A phenylalanine set in a loop of small residues was the most distinctive feature of this site on bacterial ferrous iron transport protein A. The binder was a 125-residue nanobody.

Target sequence: MVERIPLTDMKTGETGKVVEILAGRGVHNRLRALGLRDGVKVTKVSAAFARGPVVLQVYGAQTALGFGISHKIIVDVKR

Starting nanobody: QVQLVESGGGSVQAGGSLRLSCAASGKTSDILQLGWFRQAPGKEREGVAALLINFGITYYADSVKGRFTVSLDNAKNTVYLQMNSLKPEDTALYYCAALSVYYDSSGKIQGDNYWGQGTQVTVSA

Predicted structure:
Amino acid sequence: MVERIPLTDMKTGETGKVVEILAGRGVHNRLRALGLRDGVKVTKVSAAFARGPVVLQVYGAQTALGFGISHKIIVDVKR
Amino acid sequence: QVQLVESGGGSVQAGGSLRLSCAASGKTSDILQLGWFRQAPGKEREGVAALLINFGITYYADSVKGRFTVSLDNAKNTVYLQMNSLKPEDTALYYCAALSVYYDSSGKIQGDNYWGQGTQVTVSA
Repeated sequence: MVERIPLTDMKTGETGKVVEILAGRGVHNRLRALGLRDGVKVTKVSAAFARGPVVLQVYGAQTALGFGISHKIIVDVKR
Repeated sequence: QVQLVESGGGSVQAGGSLRLSCAASGKTSDILQLGWFRQAPGKEREGVAALLINFGITYYADSVKGRFTVSLDNAKNTVYLQMNSLKPEDTALYYCAALSVYYDSSGKIQGDNYWGQGTQVTVSA
């Protein structure tokens, strides 16, 4: 079953496909520079601490994103 | 496995300082985050300060910004919390916490959380 959720709701080690980024042009451009855009697979490495940064794996590289930006990235996860 | 040992808690008067230490041992090469949580009686546990090791990123709760500083001694695998200008509302049980991230035998990313036993900080008026 495929669920559509914010990236921040992914579990550690879970892989999802980016389907929407609910943000303006500047944030889109920044995320594209990190390899994050519609259709891209992303794996949550996770943050253990409340609303601290989220760590992702994209194209084999780890990237840290603030919680606010990460909450705006919508993914499909297969559960 | 990761073991976390806290020290440095105690009682101080308002305006004082304390320095907490947390020594990490075991499989420390997999630790991605090290930091501090606290829990006051009757309240939910809250994040205080943390460091994302591979990224050199620190973050702080709004209530402690400018007063607390988190730092890491890589050679000792020890994270510190320098607490200055302490207030009675800082009174809590302070926990060291670690997030380890590793690849399992199938190549899948796994994450484990580790917690210390906690060290009491008491700030009197």

Every structure and outcome here came from computation, and no affinity was measured. Numbering runs sequentially along each chain and follows no antibody scheme. Each candidate was made by editing the running best, initially the starting nanobody, and its edits were carried forward only where stated.

The first candidate changed Asn54 to His and Ile57 to Tyr in CDR2. The starting nanobody could not be placed reliably on the target, so neither residue had known contacts. Of the two designs, the better predicted binder was the running best. The variant could not be placed either, leaving no structural explanation.

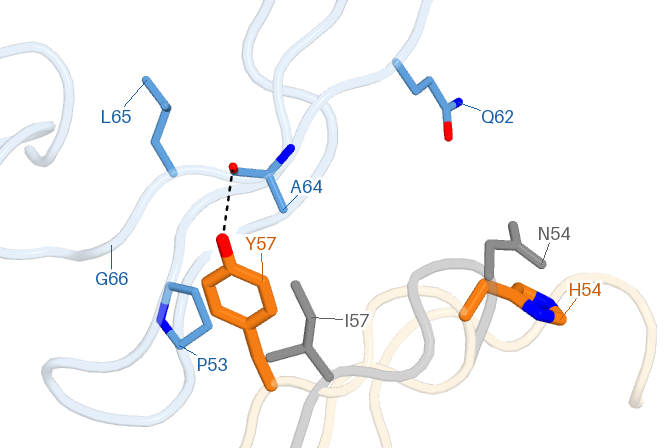
Ile57 to Tyr and Asn54 to His near target Pro53, Gln62 and Ala64, with old side chains gray, new ones orange and target residues blue. The close-ups each come from a single predicted structure, whose polar contacts are dashed; a bond that most other predictions lack is treated as absent in the text.

Next came Leu32 to Ile and Leu34 to Ile in CDR1, with Tyr59 to Thr in CDR2, again with no known contacts to start from. With these edits, predicted binding got worse. The binding position remained uncertain, as did the cause.

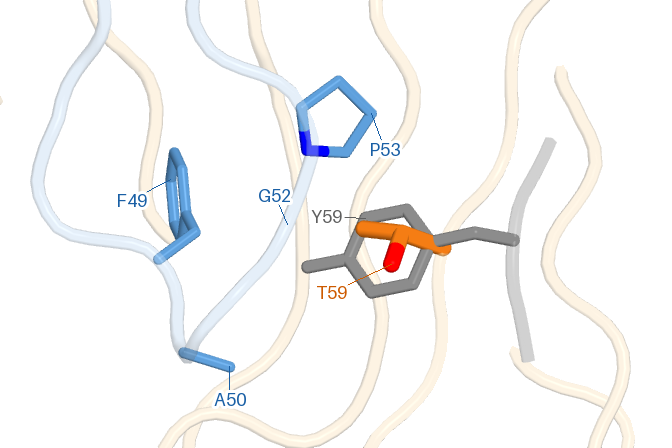
Tyr59 to Thr beside target Phe49, Ala50, Gly52 and Pro53.

The third candidate, from the same unplaced start, combined Asn54 to Arg in CDR2 with Leu99 to Gln and Tyr103 to His in CDR3. The target was expected to find it a tighter partner, and it became the running best. The complex now had a defined arrangement, in which Gln99 lay against target Ser46 and Phe49 and hydrogen-bonded to the backbone of Ala47. Arg54 and His103 made no lasting contact. An amide can pair with exposed loop backbone as leucine cannot, which may have helped, although no edit was tested alone.

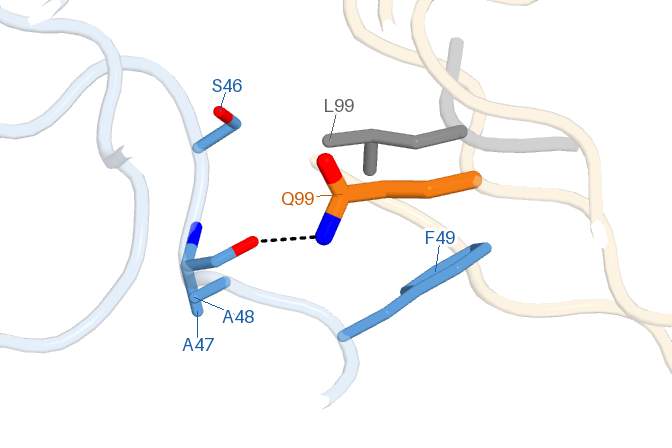
Leu99 to Gln beside target Ser46, Ala47, Ala48 and Phe49.

Phe55 to Trp and Tyr59 to His followed in CDR2. Phe55 had covered target Val55, Gln62, Thr63 and Ala64 on the strands, and Tyr59 had met loop residues Phe49, Gly52 and Pro53. In predicted binding, the advantage went to the variant, which became the running best. Trp55 covered much the same patch, while His59 lined target Ala50 through Pro53 and bonded to the Ala50 backbone. Binder Gln33 gained hydrogen bonds to target Ser46 and the Phe49 backbone, so better polar pairing with the loop was a possible reason.

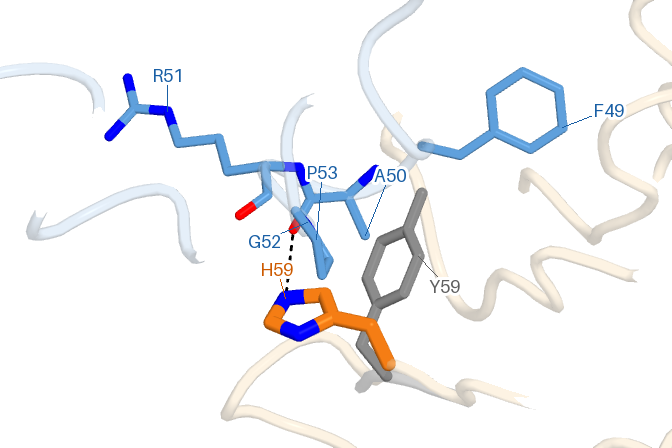
Tyr59 to His along the target loop from Phe49 to Pro53.

The fifth candidate changed Leu34 to Phe and Leu52 to Phe. Leu34 had grazed target Phe49, and Leu52, in CDR2, had rested on Ala48 and Val55. Carrying both edits, the binder was impaired in predicted binding. Phe34 stayed marginal, while Phe52 spread onto target Ser46, Ala47 and Pro53 as well. The wider contact brought no benefit, perhaps because a ring crowded the loop.

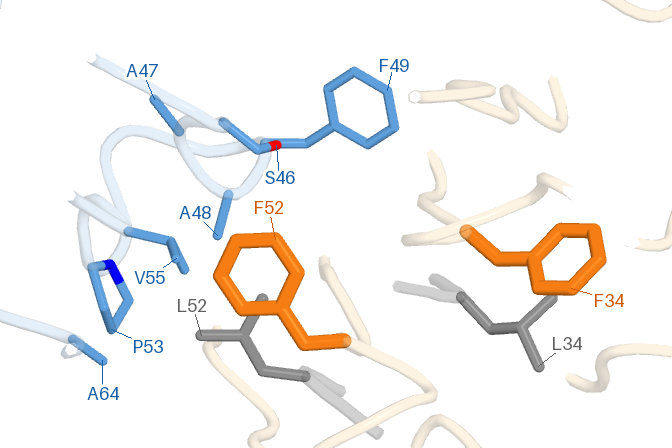
Leu52 to Phe and Leu34 to Phe near target Ala48, Phe49 and Val55.

Leu52 to Met came with Ile57 to Leu and Val101 to Ile. Leu52 had sat on target Ala48 and Val55, Ile57 had brushed Pro53 and Ala64, and Val101, in CDR3, had skimmed Val45 and Ser46. Between this variant and the running best, the stronger modelled binder was the running best. Met52 added target Ser46 and Ala47, Leu57 settled on Pro53, and Ile101 stayed peripheral. Hydrogen bonds from binder Gln33 to target Ser46 and binder Arg54 to target Gln62 disappeared, possibly outweighing new contacts by binder Trp55.

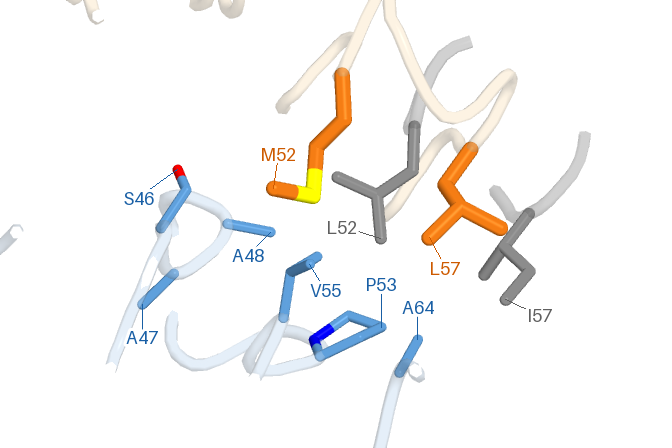
Leu52 to Met and Ile57 to Leu near target Ala48, Pro53 and Val55.

Arg54 to Gln and Val101 to His replaced a hydrogen-bond partner of target Gln62 and a light contact with Val45 and Ser46. Here, computed binding got much worse. His101 leaned on target Val45, but Gln54 hardly reached Gln62, and binder Gln33 lost its bond to target Ser46. Arginine's long reach may have been part of what was missing.

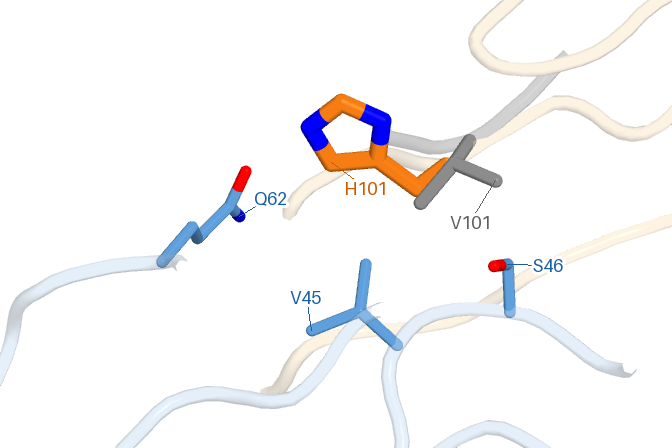
Val101 to His with target Val45, Ser46 and Gln62.

The eighth candidate carried Gln33 to Asn, Arg54 to Ala and Ile109 to Arg. Gln33, in CDR1, had bonded to target Ser46 and the backbone of Ala47 and Phe49. Arg54 had bonded to target Gln62, and Ile109, in CDR3, had touched Gly13. The target was predicted to find this a far looser partner. Arg109 still met target Gly13, but the shorter Asn33 lost the Phe49 bond and Ala54 made no stable contact. Shortening both polar side chains plausibly contributed.

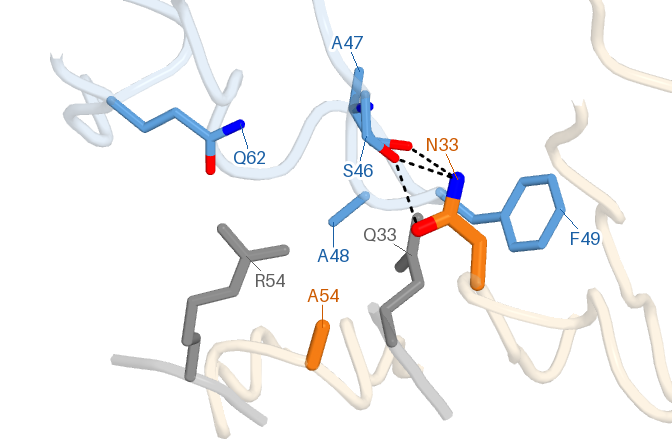
Gln33 to Asn and Arg54 to Ala with target Ser46, Ala47, Phe49 and Gln62.

Ala50 to Leu, Trp55 to Phe and Ile109 to Trp were tried together. The binder's Ala50, in CDR2, had touched target Ala48 and Phe49, Trp55 the strand patch, and Ile109 target Gly13. In modelled binding, a large advantage went to the running best. Leu50 lost target Ala48, Phe55 added Ala64, and Trp109 moved to Val45. Binder Gln33 lost its backbone bonds, suggesting that added bulk had displaced the loop.

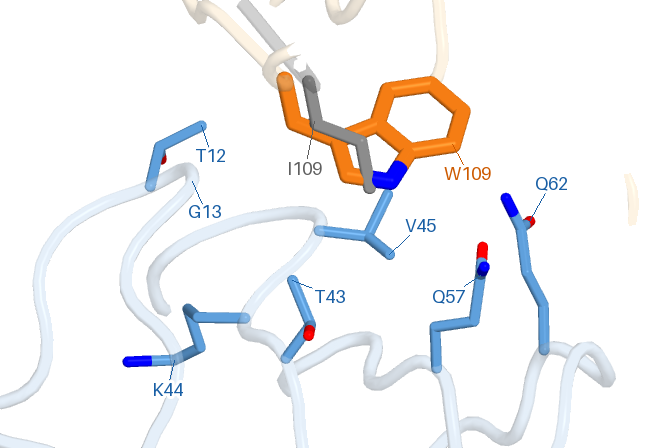
Ile109 to Trp near target Gly13, Thr43 and Val45.

The tenth candidate changed Leu32 to Ile and Ile109 to Pro. Leu32 had only grazed target Val45, Ser46 and Val55, while Ile109 had lain on Gly13. With this pair, the binder was weaker in predicted binding. Pro109 kept target Gly13, and Ile32 drew away from Val55. Binder Leu52 also left target Val55, and binder Trp55 replaced Arg54 in bonding to target Gln62, so the cost may have been indirect.

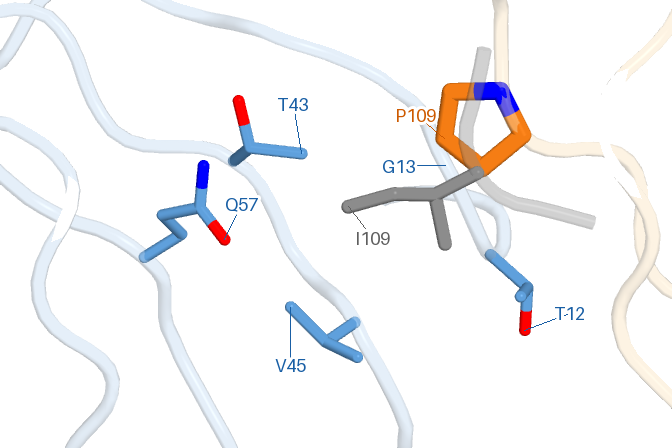
Ile109 to Pro near target Thr12, Gly13 and Thr43.

Leu32 to Val was paired with Ala97 to Asn. Leu32 had the same faint contacts, and Ala97, in CDR3, had touched target Phe49. Of the variant and the running best, neither was clearly the better predicted binder, and the edits were not kept. Val32 settled against target Val55, while Asn97 had no persistent partner. Binder His59 gained contacts with target Ala48 and Phe49, perhaps offsetting the hydrogen bonds that binder Gln33 lost.

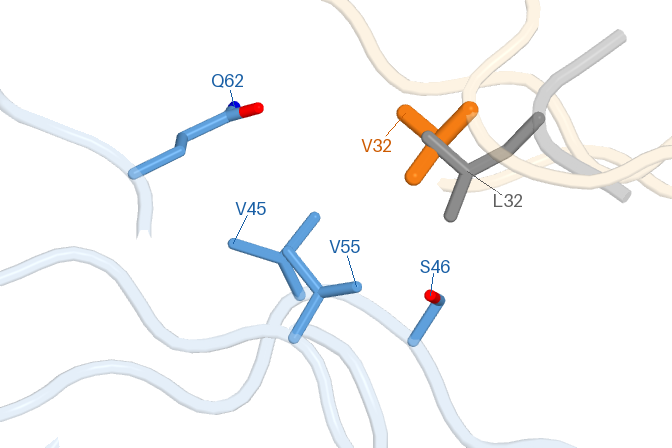
Leu32 to Val near target Val45, Ser46 and Val55.

Leu52 to Phe returned alongside Ile109 to Ser. The leucine had met target Ala48 and Val55, and the isoleucine Gly13. For this combination, predicted binding got much worse. Phe52 again reached target Ser46 and Ala47, Ser109 only skimmed Thr12 and Gly13, and binder Arg54 lost its bond to target Gln62. Crowding at 52 and reduced nonpolar contact at 109 were both plausible causes.

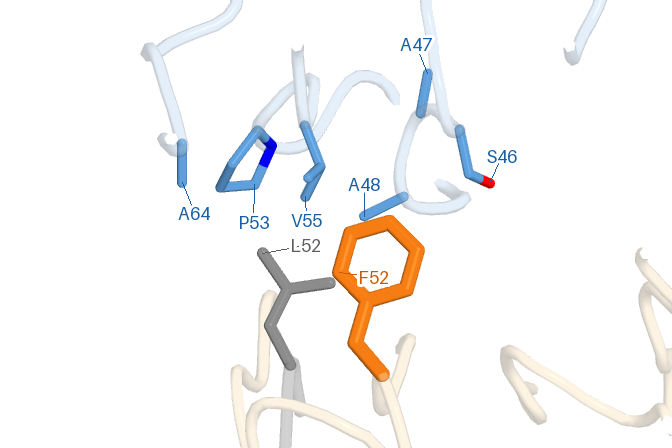
Leu52 to Phe near target Ser46, Ala47, Ala48 and Val55.

The thirteenth candidate made the edits His59 to Ser and Gln99 to Lys. His59 had lined target Ala50 through Pro53, and Gln99 had bonded to Ser46. The target was expected to find it a much looser partner. Ser59 kept the backbone bond to target Ala50 but none of the ring's packing, and Lys99 lay on Ser46 and Phe49 without a hydrogen bond. Either loss could have mattered.

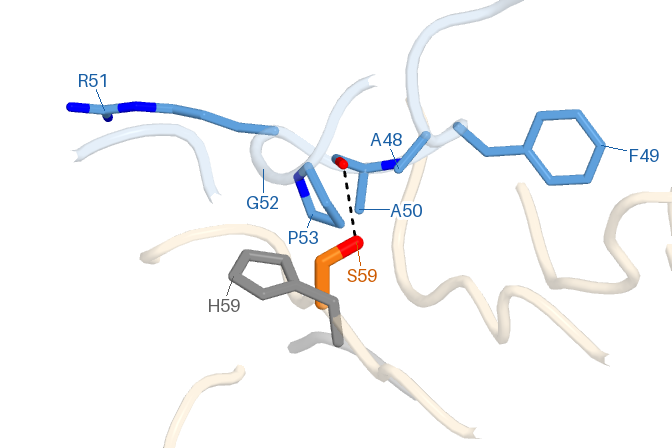
His59 to Ser along target Ala48 through Pro53.

Gln33 to Arg, Arg54 to Asn and His59 to Tyr came next. The old residues had engaged target Ser46 through Phe49, Gln62, and Ala50 through Pro53, respectively. The predicted binding advantage lay with the running best. Arg33 bonded to target Ser46 and the backbone of Ala47 and Pro53, and Tyr59 to the Phe49 backbone, but Asn54 lost Gln62. That loss, or reduced packing around target Ala48, may have outweighed the new bonds.

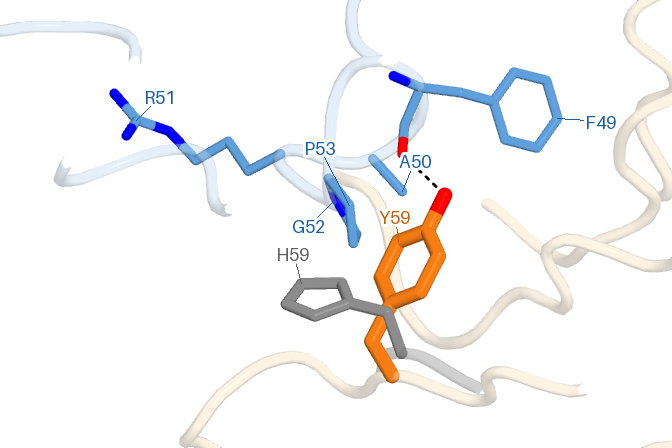
His59 to Tyr beside target Phe49 through Pro53.

Another candidate combined Trp55 to Phe, His59 to Tyr and Tyr102 to Trp. Trp55 had covered the target's strand patch and His59 its loop, while Tyr102, in CDR3, had no regular contact. Carrying these edits, the binder was impaired in computed binding. Phe55 stayed on the patch, Tyr59 bonded to the target's Phe49 backbone, and Trp102 remained unengaged. Binder Gln33 lost bonds to target Ser46 and Phe49, but the contacts did not single out a cause.

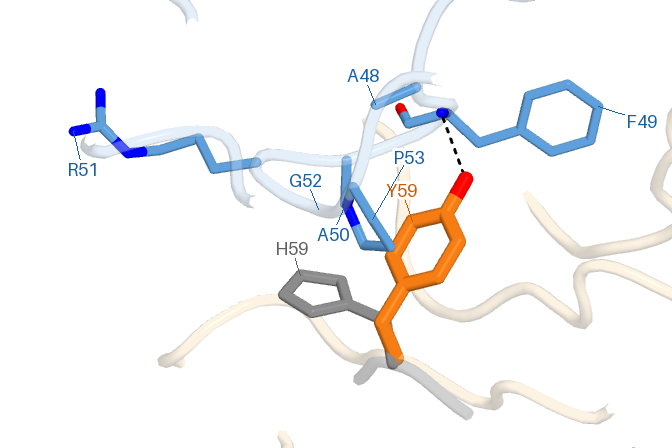
His59 to Tyr with target Ala48, Phe49, Ala50 and Pro53.

The sixteenth candidate carried Asp30 to Asn, His59 to Tyr and Asn113 to Ile. His59 had lined target Ala50 through Pro53, whereas Asp30 in CDR1 and Asn113 in CDR3 had no stable contacts. Of the two designs, the better predicted binder by far was the variant, which became the running best. Tyr59 bonded to the target's Phe49 backbone and lay against Phe49, Ala50, Gly52 and Pro53. Ile113 brushed target Ala47 and Phe49, and Asn30 stayed unengaged.

Elsewhere, binder Leu32 closed onto target Val45 and Ser46, and binder Gln99 bonded to the Val45 backbone, although binder Gln33 gave up some bonds. Tyr59 had also appeared in the two preceding candidates, so the gain probably depended on its companions, perhaps through a subtle reseating of the binder's loops.

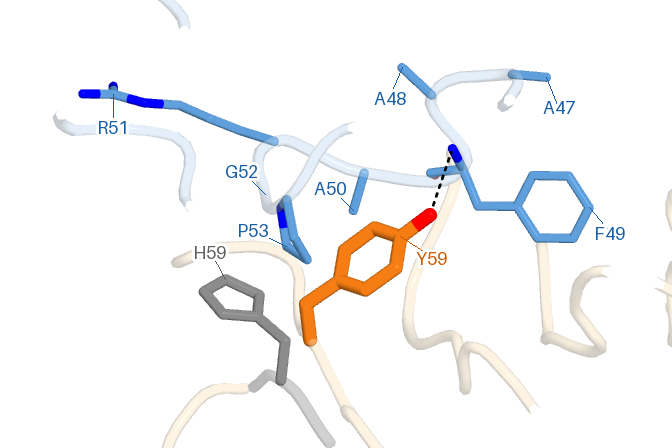
His59 to Tyr along target Ala47 through Pro53.

Arg54 to Pro and Tyr59 to Phe then altered the hydrogen-bond partners of target Gln62 and the Phe49 backbone. With these edits, modelled binding got much worse. Phe59 kept the ring's packing but, lacking a hydroxyl, lost the bond, and Pro54 made no lasting contact. The missing bonds were a likely cause, though proline might also have strained CDR2.

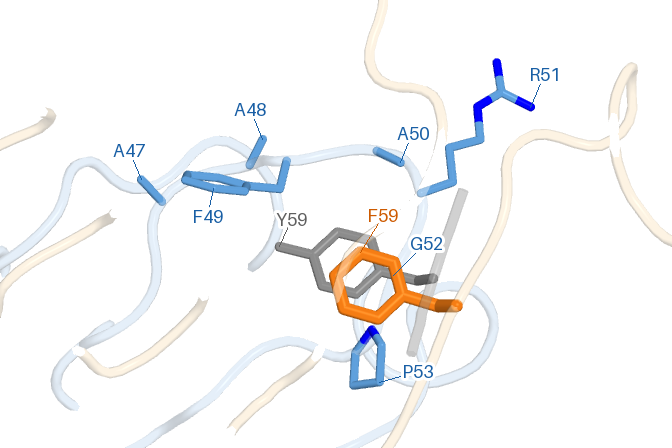
Tyr59 to Phe beside target Phe49, Ala50, Gly52 and Pro53.

Leu32 to Ile, Ala50 to Leu and Ile109 to Val reshaped nonpolar side chains. Leu32 had rested on target Val45, Ser46 and Val55, binder Ala50 on target Phe49, and Ile109 by now on target Thr43 and Gln57. The target was predicted to find this a far looser partner. Ile32 kept only target Ser46, Leu50 still met Phe49, and Val109 traded Gln57 for Val45. Binder Tyr59 lost its backbone bond and binder Ala97 left target Phe49, suggesting a disturbed fit around that ring.

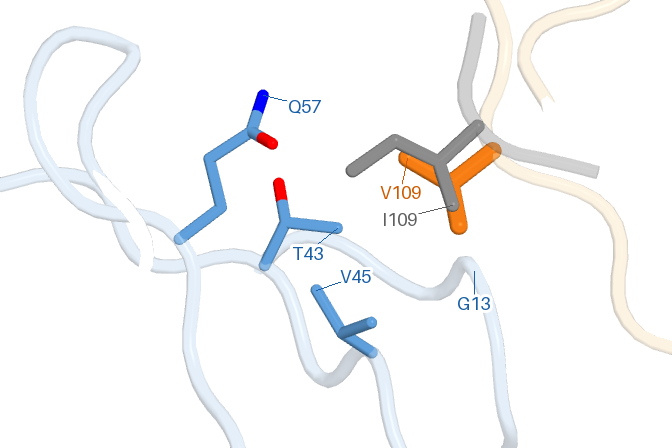
Ile109 to Val near target Thr43, Val45 and Gln57.

The nineteenth candidate changed Trp55 to Phe and Gln99 to Leu. Trp55 had covered target Val55 and Gln62 through Ala64, while Gln99 had bonded to the backbone of Val45 and Ala47 and touched Ser46 and Phe49. Carrying both edits, the binder was greatly impaired in predicted binding. Phe55 kept the same partners, but Leu99 lost the backbone bonds and target Phe49. Binder Gln33 and Tyr59 lost their backbone bonds too, so the polar network along the loop had probably come apart.

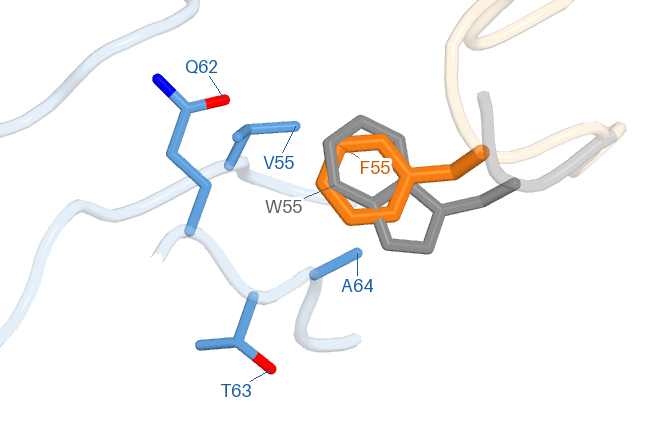
Trp55 to Phe against target Val55, Gln62, Thr63 and Ala64.

The overall best was the sixteenth candidate, which had a confidently modelled interface and was predicted to bind far better than the start. It carried Asp30 to Asn, Asn54 to Arg, Phe55 to Trp, Leu99 to Gln, Tyr103 to His and Asn113 to Ile, with position 59 back at its original tyrosine.

Final nanobody: QVQLVESGGGSVQAGGSLRLSCAASGKTSNILQLGWFRQAPGKEREGVAALLIRWGITYYADSVKGRFTVSLDNAKNTVYLQMNSLKPEDTALYYCAAQSVYHDSSGKIQGDIYWGQGTQVTVSA

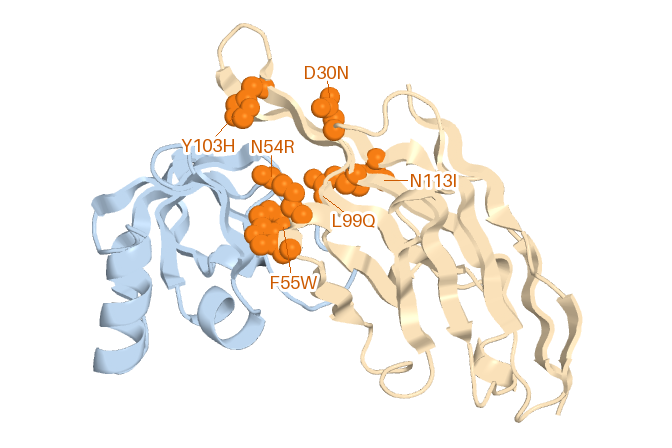
The whole final complex, with the target pale blue, the binder pale orange and side chains that differ from the start as orange spheres.

The predictions favored a binder that surrounded target Phe49 and hydrogen-bonded to the nearby backbone. Binder Phe37, from the framework, and the small Ala50 and Ala97 packed against that residue. Binder Gln33 and Gln99 supplied amides to the backbone, and Tyr59 offered both a ring and a hydroxyl. On the target's strands, the predictions favored binder Arg54 reaching target Gln62, a broad aromatic Trp55 over target Val55 and Gln62 through Ala64, and leucines at binder positions 32 and 52. Binder Ile109 covered target Thr43 and Gln57.

The edits to avoid, on these predictions, were added bulk at binder positions 50 and 52, isoleucine at 32, replacement of Arg54, Trp55, Gln99 or Ile109, and a side chain at 59 lacking either a ring or a hydrogen-bonding group. Because every candidate combined edits, each preference remained an inference. Overall, the predictions rewarded close fit and well-placed hydrogen bonds more than simply touching more of the target.